Antibody Fv substitutions against a DUF6855 domain-containing protein

One loop alanine of the target, a DUF6855 domain-containing protein, meets both chains of the starting antibody Fv, which pack against it and hydrogen-bond to its backbone. The site also includes a small hydrophobic patch and several arginines. All structures and binding outcomes here come from computation, not measurement.

Target sequence: MSGGTKDDPWQLTTAPGTSSYTMYRDDSVDPPLLVCQVGATKLTYLARAIDDLHAWLVEQGDWVPLGAADEQKAAADGAVEAWGRAEDNPVGGWYGTRKGYRGRFGMYLPPLLEQLGLAELTHDARNNKVRAA

Starting Fv: VH: EVKLVESGGGLVQPGGSLSLSCAASGFTFSGSAMTWVRQPPGKALEWLALIQSEYEGETTEYSASVKGRFTISRDNSQSILYLQMNALRAEDSATYYCTRIIIDQTTFKYWGQGTTLTVSS VL: DIQMTQSPASLSVSVGETVTITCRATKNIRKVLAWYQQKQGRSPQLLVYAASHLEDGVPSRFSGSGSGTQFSLRINSLQSEDFGNYYCQHLYQVPITFGGGTKLEIK

The two are predicted to dock like this:
């Protein structure tokens, strides 16, 4: 999976279509980062999240709720957000870069997977879900 | 209920310095990007500075009009946003607002009442 | 940098009329545009975000539209409480910029 550079980032919208953002991979650092720019605000995740989330969605085999929540709120059981924080995920916790923490994973990762052809994402006003393509 | 209260405005001579503060409550301050916007009397709004959340390392951005003279900072334990203003000029006279960036909507939803700075000789 | 050109700079209109304010960006900002109302002596208040999404509590006579570089705010059946200043603003990238404003006066 190639594309999404700083000079030519992925152009994305959230599942409800109410927010536009960009993402790119920063492979110049270790571990590689996935930089999410939401207007003037930056969110940073581990770049491996793209492949790890895809693999996990394949294992689920069915629709999974997004469950997006900021890092200060509980994530709904079984949701993408909850998995992104789960102690038993491939990185042993949060996919955020600040000492293992960053929320809104369920908001910003699934639209990227949809754009890369790795996932199918619903686009309702609320309660969207995702599954492997 | 989200509240933002600016303070520290006043009268300053050209070349002087002043520090503004913005007390925040009703939301998780450390997880929000924060910004300062000003409005000279009878004129349009002008964005000045942005500071990212604690989770993104509190990195800063400045408009060209204030870069090098103004410093945005935050105290996350007390939920206070600051703007240190140095080398003040007459054109810096304005009402200064702090505002919270709502990342999911990409907008400035919550504004304080503002604090007024007058720079005159 | 992205410049926002807002027009008209002022309008004098009667209650009940329909008003359209426009905002043009020098670069494609997709739908990352907000509209604010500011009454004299008050802080700005959000009306519209994401170009067309009405903020909670804003009367349905307000509507926003557009994408890319051309945007509009429409006020149907203008009410006396609608007078004041209106600003568009992008949050697409740094530097963040506002339009020059539109002063709406009730005739």
């Amino acid at each position: 999976m190639s594309g999404g550079t700083k000079d030519d980032p992925w152009q994305l919208t959230t599942a409800p279509g109410t927010s536009s953002y960009t993402m790119y991979r920063d492979d110049s650092v270790d571990p590689p980062l996935l930089v999410c720019q939401v207007g003037a605000t930056k969110l940073t995740y581990l770049a491996r999240a793209i492949d790890d989330l895809h693999a996990w969605l394949v294992e689920q085999g069915d629709w999974v709720p997004l469950g997006a929540a900021d890092e200060q709120k509980a994530a709904a059981d079984g949701a993408v957000e909850a998995w992104g924080r789960a102690e038993d995920n491939p990185v042993g916790g949060w996919y955020g870069t600040r000492k293992g923490y960053r929320g809104r994973f369920g908001m910003y990762l699934p639209p990227l997977l949809e754009q890369l052809g790795l996932a199918e994402l619903t686009h309702d006003a609320r309660n969207n879900k995702v599954r492997a393509a | 209920e989200v509240k933002l209260v600016e303070s520290g405005g006043g009268l300053v001579q050209p070349g002087g310095s002043l520090s503004l503060s913005c007390a925040a409550s009703g939301f998780t301050f450390s997880g929000s990007a924060m910004t300062w916007v000003r409005q000279p009397p009878g004129k349009a709004l002008e964005w000045l500075a942005l500071i990212q959340s604690e989770y993104e390392g509190e990195t800063t951005e400045y408009s060209a009009s204030v870069k090098g003279r103004f410093t945005i900072s935050r105290d996350n334990s007390q939920s206070i946003l600051y703007l240190q203003m140095n080398a003040l000029r007459a054109e810096d006279s304005a009402t200064y607002y702090c505002t919270r960036i709502i990342i999911d909507q990409t907008t400035f939803k919550y504004w304080g009442q503002g604090t007024t700075l007058t720079v005159s000789s | 940098d992205i410049q926002m050109t807002q027009s008209p700079a002022s309008l004098s209109v009667s209650v009940g009329e329909t008003v359209t304010i426009t905002c043009r960006a020098t670069k494609n900002i997709r739908k990352v545009l907000a509209w604010y109302q500011q009454k004299q002596g008050r802080s700005p208040q959000l009306l519209v975000y994401a170009a067309s999404h009405l903020e909670d509590g804003v009367p349905s006579r307000f509507s926003g539209s557009g994408s890319g570089t051309q945007f509009s705010l429409r006020i149907n059946s203008l009410q006396s409480e609608d007078f004041g200043n209106y600003y568009c603003q992008h949050l697409y990238q740094v530097p963040i910029t506002f339009g020059g404003g539109t002063k709406l006066e009730i005739k």

Binder residues are marked heavy or light. Numbering is sequential along each chain and follows no antibody scheme. The baseline is the best design so far.

Step 1. Heavy I103M, heavy T106I and light L91N are made together. Heavy I103 rests on target V38, T41, L43 and R104, heavy T106 touches target V38, and light L91 bonds backbone to backbone with the loop alanine, target A40. Predicted binding is essentially unchanged, and the baseline stays. The methionine keeps its partners and adds target Y108 and S19, the isoleucine also reaches S19, and the asparagine bonds to the A40 backbone. Loss of heavy E54's backbone bond to target R98 may offset these gains.

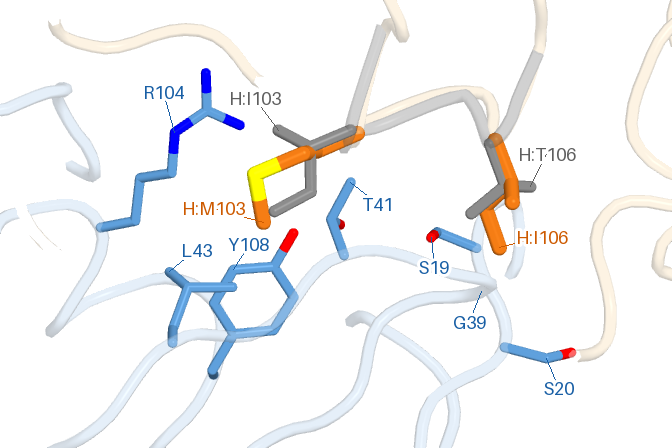
Heavy I103M and T106I near target S19, T41, L43, R104 and Y108, with old side chains gray, new ones orange and target residues blue. Each close-up shows one of several predicted models, with close polar atoms joined by dashes; the discussion ignores those that don't recur across predictions.

Step 2. The substitutions are heavy E54R, heavy Y55R and light R30K. The glutamate forms a salt bridge with target R98, and the tyrosine contacts target E71, Q72 and R102. Light R30 hydrogen-bonds to target Q11 and the backbones of L12 and Y21. Predicted binding is greatly reduced. No reliable complex emerges, possibly because the new arginines repel target R98 and R102.

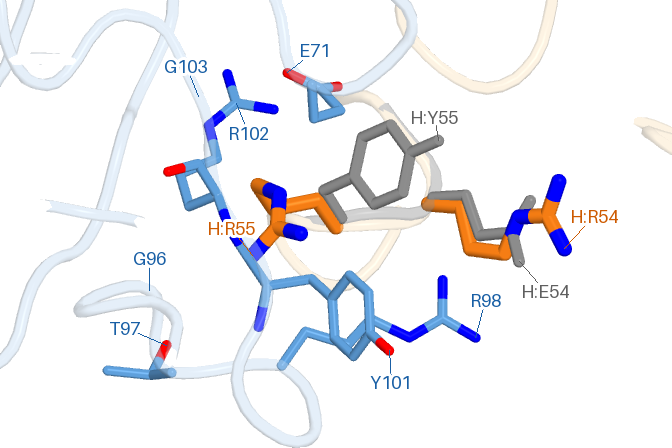
Heavy E54R and Y55R, overlaid on the baseline pose, near target E71, R98, Y101 and R102.

Step 3. Heavy T28S and E56P accompany light R30K. Heavy T28 touches target Q72, while heavy E56 hydrogen-bonds to target T44 and pairs with R102. The set is predicted to impair binding. The Fv shifts, the proline keeps only packing against target K42, and the lysine merely grazes target S20. New bonds to target Y101 and E71 apparently fail to replace those of the glutamate and arginine.

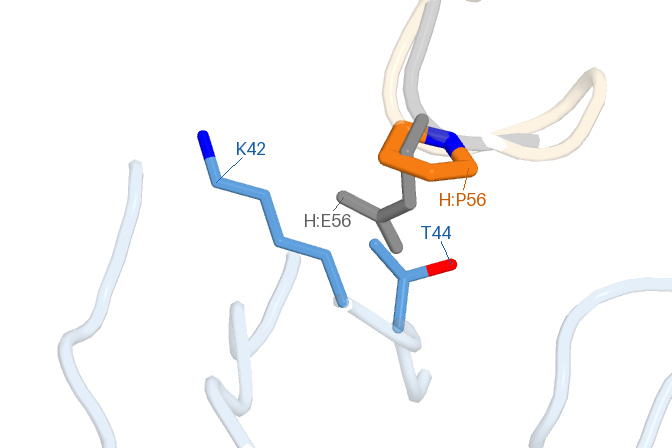
Heavy E56P beside target K42 and T44, with the old binder overlaid on the new pose.

Step 4. Heavy Y55A removes the ring lying against target E71 and R102, and light R30K replaces the arginine bonded to target Q11, L12 and Y21. This variant is predicted to bind far more weakly. Its placement is uncertain, so contacts offer no explanation, and neither substitution can be blamed alone.

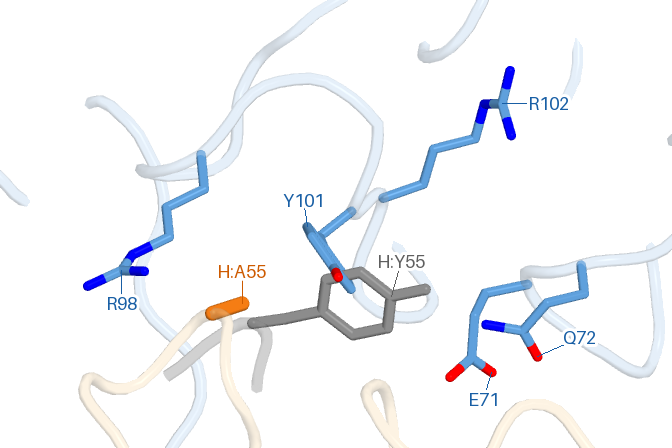
Heavy Y55A among target E71, Q72, R98, Y101 and R102.

Step 5. Heavy S30G, heavy Y55D and light I96R change a serine with no steady contact, the tyrosine beside target E71, and an isoleucine against target A40. They are predicted to be very harmful. No dependable pose results. Arginine may be too large and polar for the space by A40, and aspartate may repel E71.

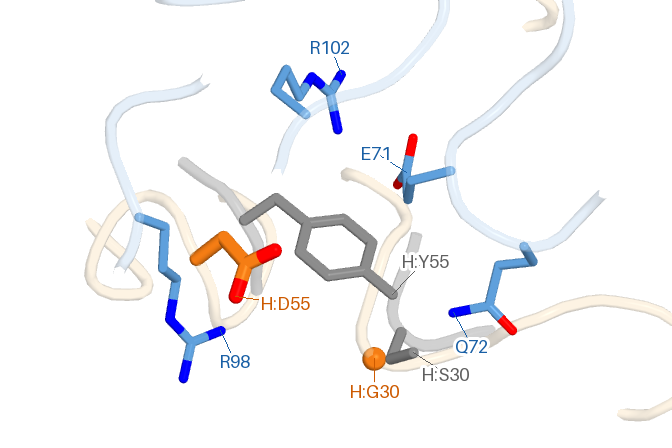
Heavy Y55D and S30G, overlaid on the baseline pose, near target E71, Q72, R98 and R102.

Step 6. Light R30Y and Y92T replace the arginine bonded to target Q11, L12 and Y21 and a tyrosine that brushes target Q11 and G39. Predicted binding is reduced. Light Y30 still contacts target Q11 and S20 but makes no backbone bonds, and the threonine stays marginal. The lost bonds may matter when nothing compensates, though removing the light Y92 ring could also contribute.

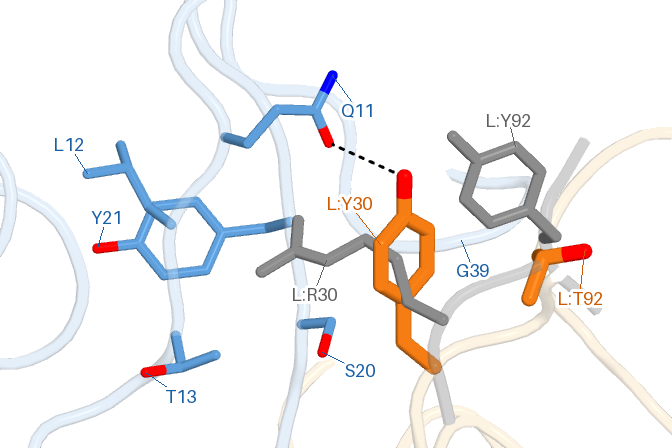
Light R30Y and Y92T near target Q11, L12, S20, Y21 and G39.

Step 7. Heavy L50S and Q52N are combined with light R30Y. The leucine lies against target A40, and the glutamine bonds to the backbones of target A40 and K42. The combination is predicted to impair binding severely, and the Fv cannot be placed with confidence. The shorter heavy-chain side chains may no longer reach this stretch of the target.

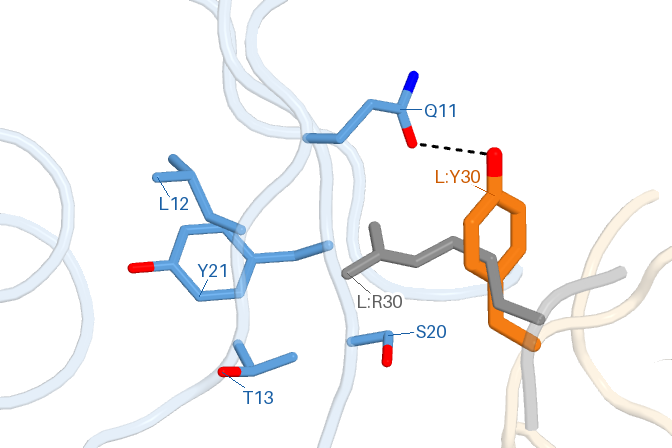
Light R30Y beside target Q11, L12, S20 and Y21.

Step 8. Heavy L50Y, heavy E56Y and light R30Y put tyrosines in place of the residues contacting target A40, T44 and Q11, respectively. Predicted binding is sharply reduced. There is no trustworthy structure to inspect, but tyrosine at heavy 56 lacks the charge that complements target R102 and may fit poorly beside T44.

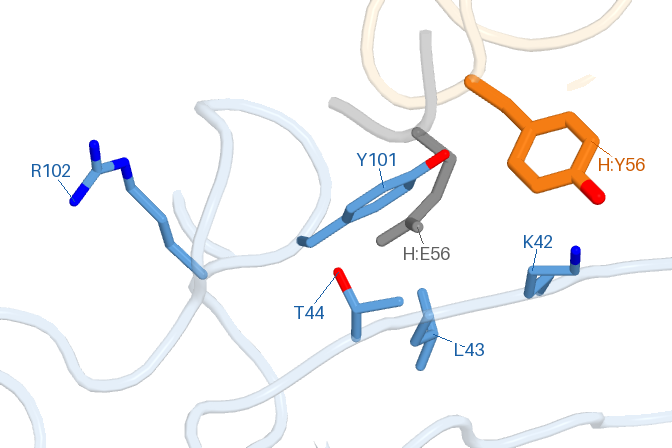
Heavy E56Y near target K42, L43, T44 and R102.

Step 9. This step makes heavy S30I, heavy I103T and light L91K. The serine has no steady partner, the isoleucine covers target V38 and L43, and the leucine's backbone bonds to target A40. The variant is predicted to bind much more weakly. Its pose is unresolved. A smaller, polar residue on the hydrophobic patch and a charge beside A40 are both plausible causes.

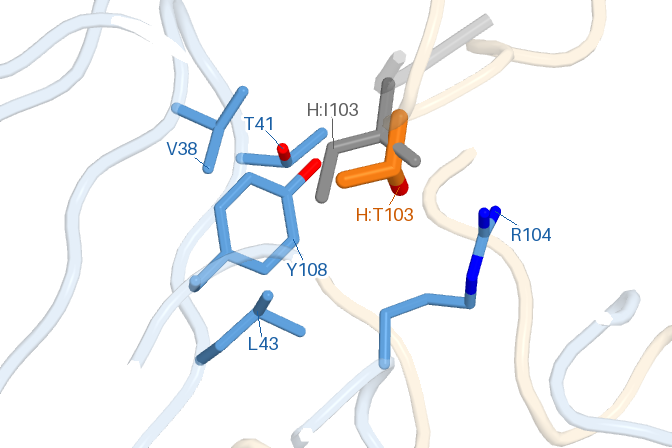
Heavy I103T facing target V38, T41, L43, R104 and Y108.

Step 10. Heavy A33H, heavy L50F and light R30T replace an alanine that grazes target T41, the leucine against target A40, and the arginine at target Q11. Together they are predicted to be harmless, and the baseline stays. Histidine packs against T41 and phenylalanine against A40, while the threonine makes none of the arginine's hydrogen bonds. Heavy Q52 loses its bond to target A40, and heavy E56 its salt bridge to target R102. The new packing may compensate, and light R30 appears dispensable in this setting.

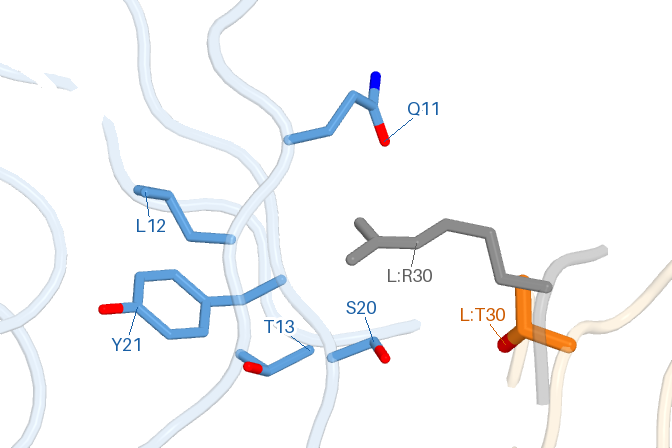
Light R30T beside target Q11, L12, S20 and Y21.

Step 11. The substitutions are heavy G31S, heavy D104E and light H53Y. The aspartate pairs with target R104 and contacts M107 and Y108, while the glycine and histidine only skim target E71 and T18, respectively. Predicted binding is improved, and all three enter the baseline. The glutamate keeps the salt bridge and also packs along target R104, though the Y108 hydrogen bond goes. The tyrosine settles against target T18, and the serine stays marginal. Fuller packing at R104 or T18 may explain the gain.

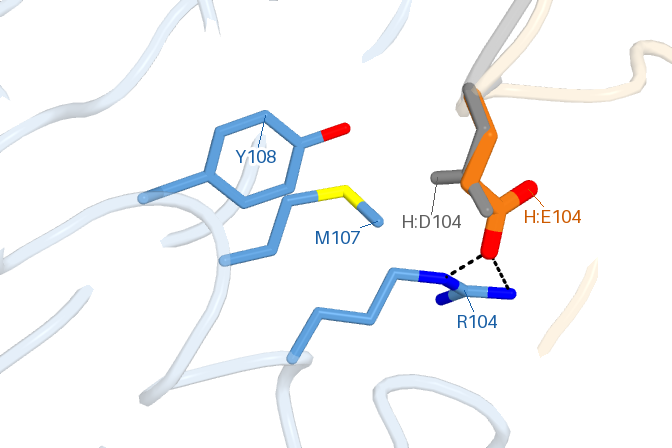
Heavy D104E with target R104, M107 and Y108.

Step 12. Heavy Y55D and I103A change a tyrosine that now rests on target Y101 and the isoleucine over target V38, T41 and L43. The pair is predicted to be strongly harmful. The aspartate still touches Y101, but the alanine falls short of L43, and heavy A33 and I101 lose their packing against target T41. Poorer coverage of the patch is a likely cause, although the aspartate may contribute.

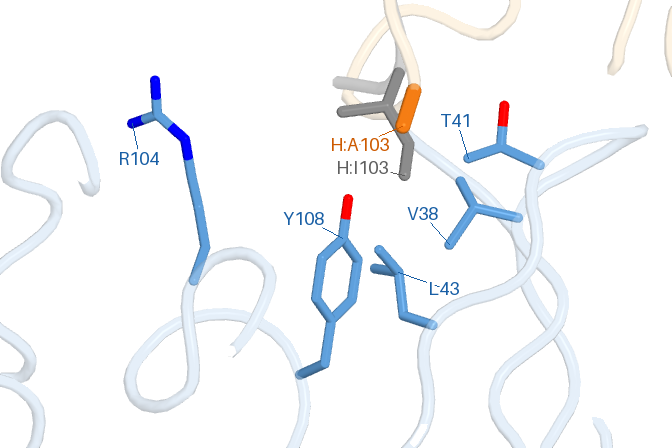
Heavy I103A facing target V38, T41, L43, R104 and Y108.

Step 13. Heavy Y55G removes the ring against target Y101, and light L91M replaces the leucine against target A40. The variant is predicted to bind more tightly and becomes the baseline. The glycine makes only glancing contacts, and the methionine stays on A40. Heavy S31 gains a hydrogen bond to target Q72, and heavy T106 regains target V38. Glycine may let CDR-H2 adopt a shape that other residues disfavor, or methionine may fit A40 better.

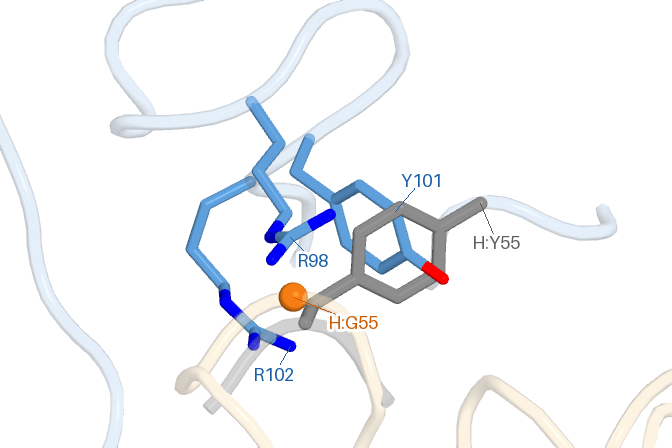
Heavy Y55G near target R98, Y101 and R102.

Step 14. Heavy E56N and light M91V replace the glutamate bonded to target T44 and R102 and the methionine against target A40. Predicted binding is greatly reduced, with no convincing pose. Asparagine is shorter and neutral, so it probably cannot span T44 and R102, and the branched valine may also fit poorly.

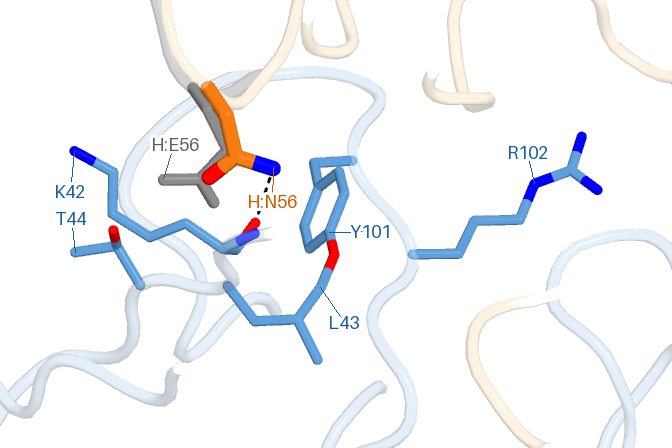
Heavy E56N near target K42, L43, T44 and R102.

Step 15. Heavy I101V and T106I come with light R30K. Heavy I101 brushes target A40 and T41, heavy T106 touches target V38, and light R30 bonds to target Q11, L12 and Y21. The set is predicted to impair binding severely. The valine packs against T41 and the isoleucine against V38, but the lysine keeps only the Q11 bond. The lost backbone bonds may contribute, yet step 10 tolerates their loss, so the contacts do not fully explain so large a drop.

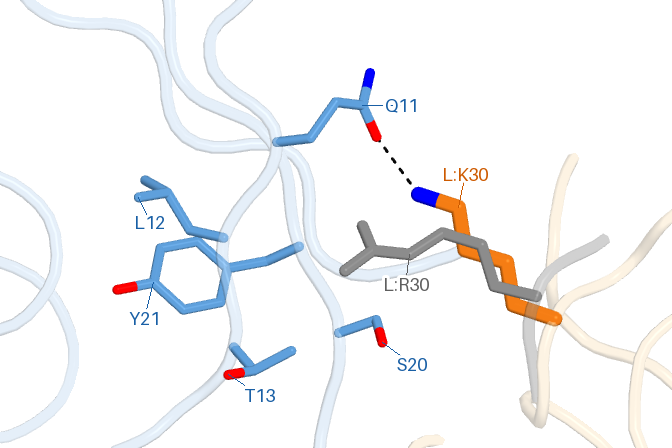
Light R30K beside target Q11, L12, S20 and Y21.

Step 16. Heavy A33V, G57D and T106I replace an alanine that grazes target T41, a glycine that skims target R98, and the threonine against target V38. They are predicted to be helpful and are carried forward. The valine packs against T41, the aspartate forms a salt bridge with R98, and the isoleucine stays on V38. Heavy S31 trades target Q72 for Y101. The added charge pair and packing are the likeliest reasons, though neither is tested alone.

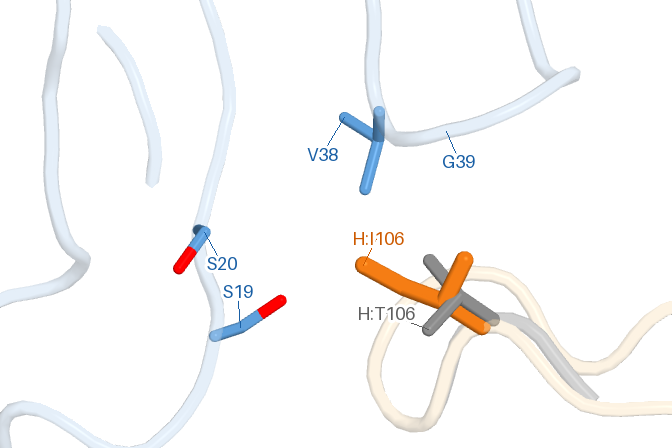
Heavy T106I near target S19, S20, V38 and G39.

The best design overall is that of step 16, which is predicted to bind far more tightly than the starting Fv and has a confidently modelled interface. It carries heavy G31S, A33V, Y55G, G57D, D104E and T106I, with light H53Y and L91M.

Final Fv: VH: EVKLVESGGGLVQPGGSLSLSCAASGFTFSSSVMTWVRQPPGKALEWLALIQSEGEDETTEYSASVKGRFTISRDNSQSILYLQMNALRAEDSATYYCTRIIIEQITFKYWGQGTTLTVSS VL: DIQMTQSPASLSVSVGETVTITCRATKNIRKVLAWYQQKQGRSPQLLVYAASYLEDGVPSRFSGSGSGTQFSLRINSLQSEDFGNYYCQHMYQVPITFGGGTKLEIK

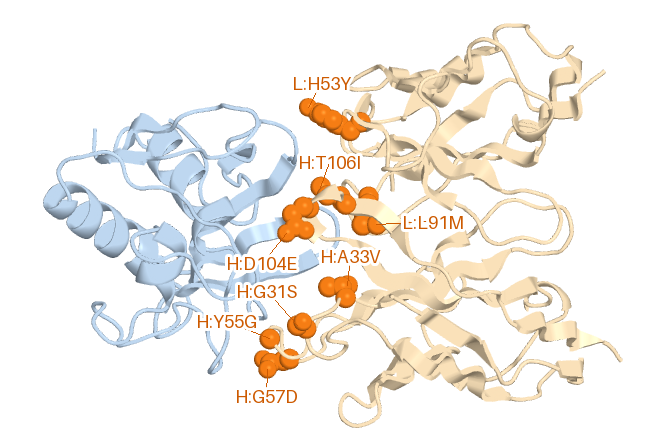
The whole final complex, with the target pale blue, the binder pale orange and side chains that differ from the start as orange spheres.

The predictions favor acidic side chains facing the target's arginines: heavy E54 and D57 at target R98, heavy E56 at target R102 and T44, and heavy E104 at target R104. They also favor nonpolar packing, with heavy V33, I103 and I106 over target V38 and T41, and light M91, V94 and I96 around target A40. Long hydrogen-bonding side chains, heavy Q52 and light R30, hold the target backbone, and the ring of light Y53 covers target T18. Heavy 55 needs no ring, but glycine is the only replacement there that appears in an improved design.

Because substitutions always come in groups, the cautions are inferences. The predictions argue against replacing heavy E56, shrinking heavy I103 or Q52, and bringing positive charge near target R98, R102 or A40. They also favor keeping light R30, whose replacement accompanies reduced predicted binding in every combination except that of step 10.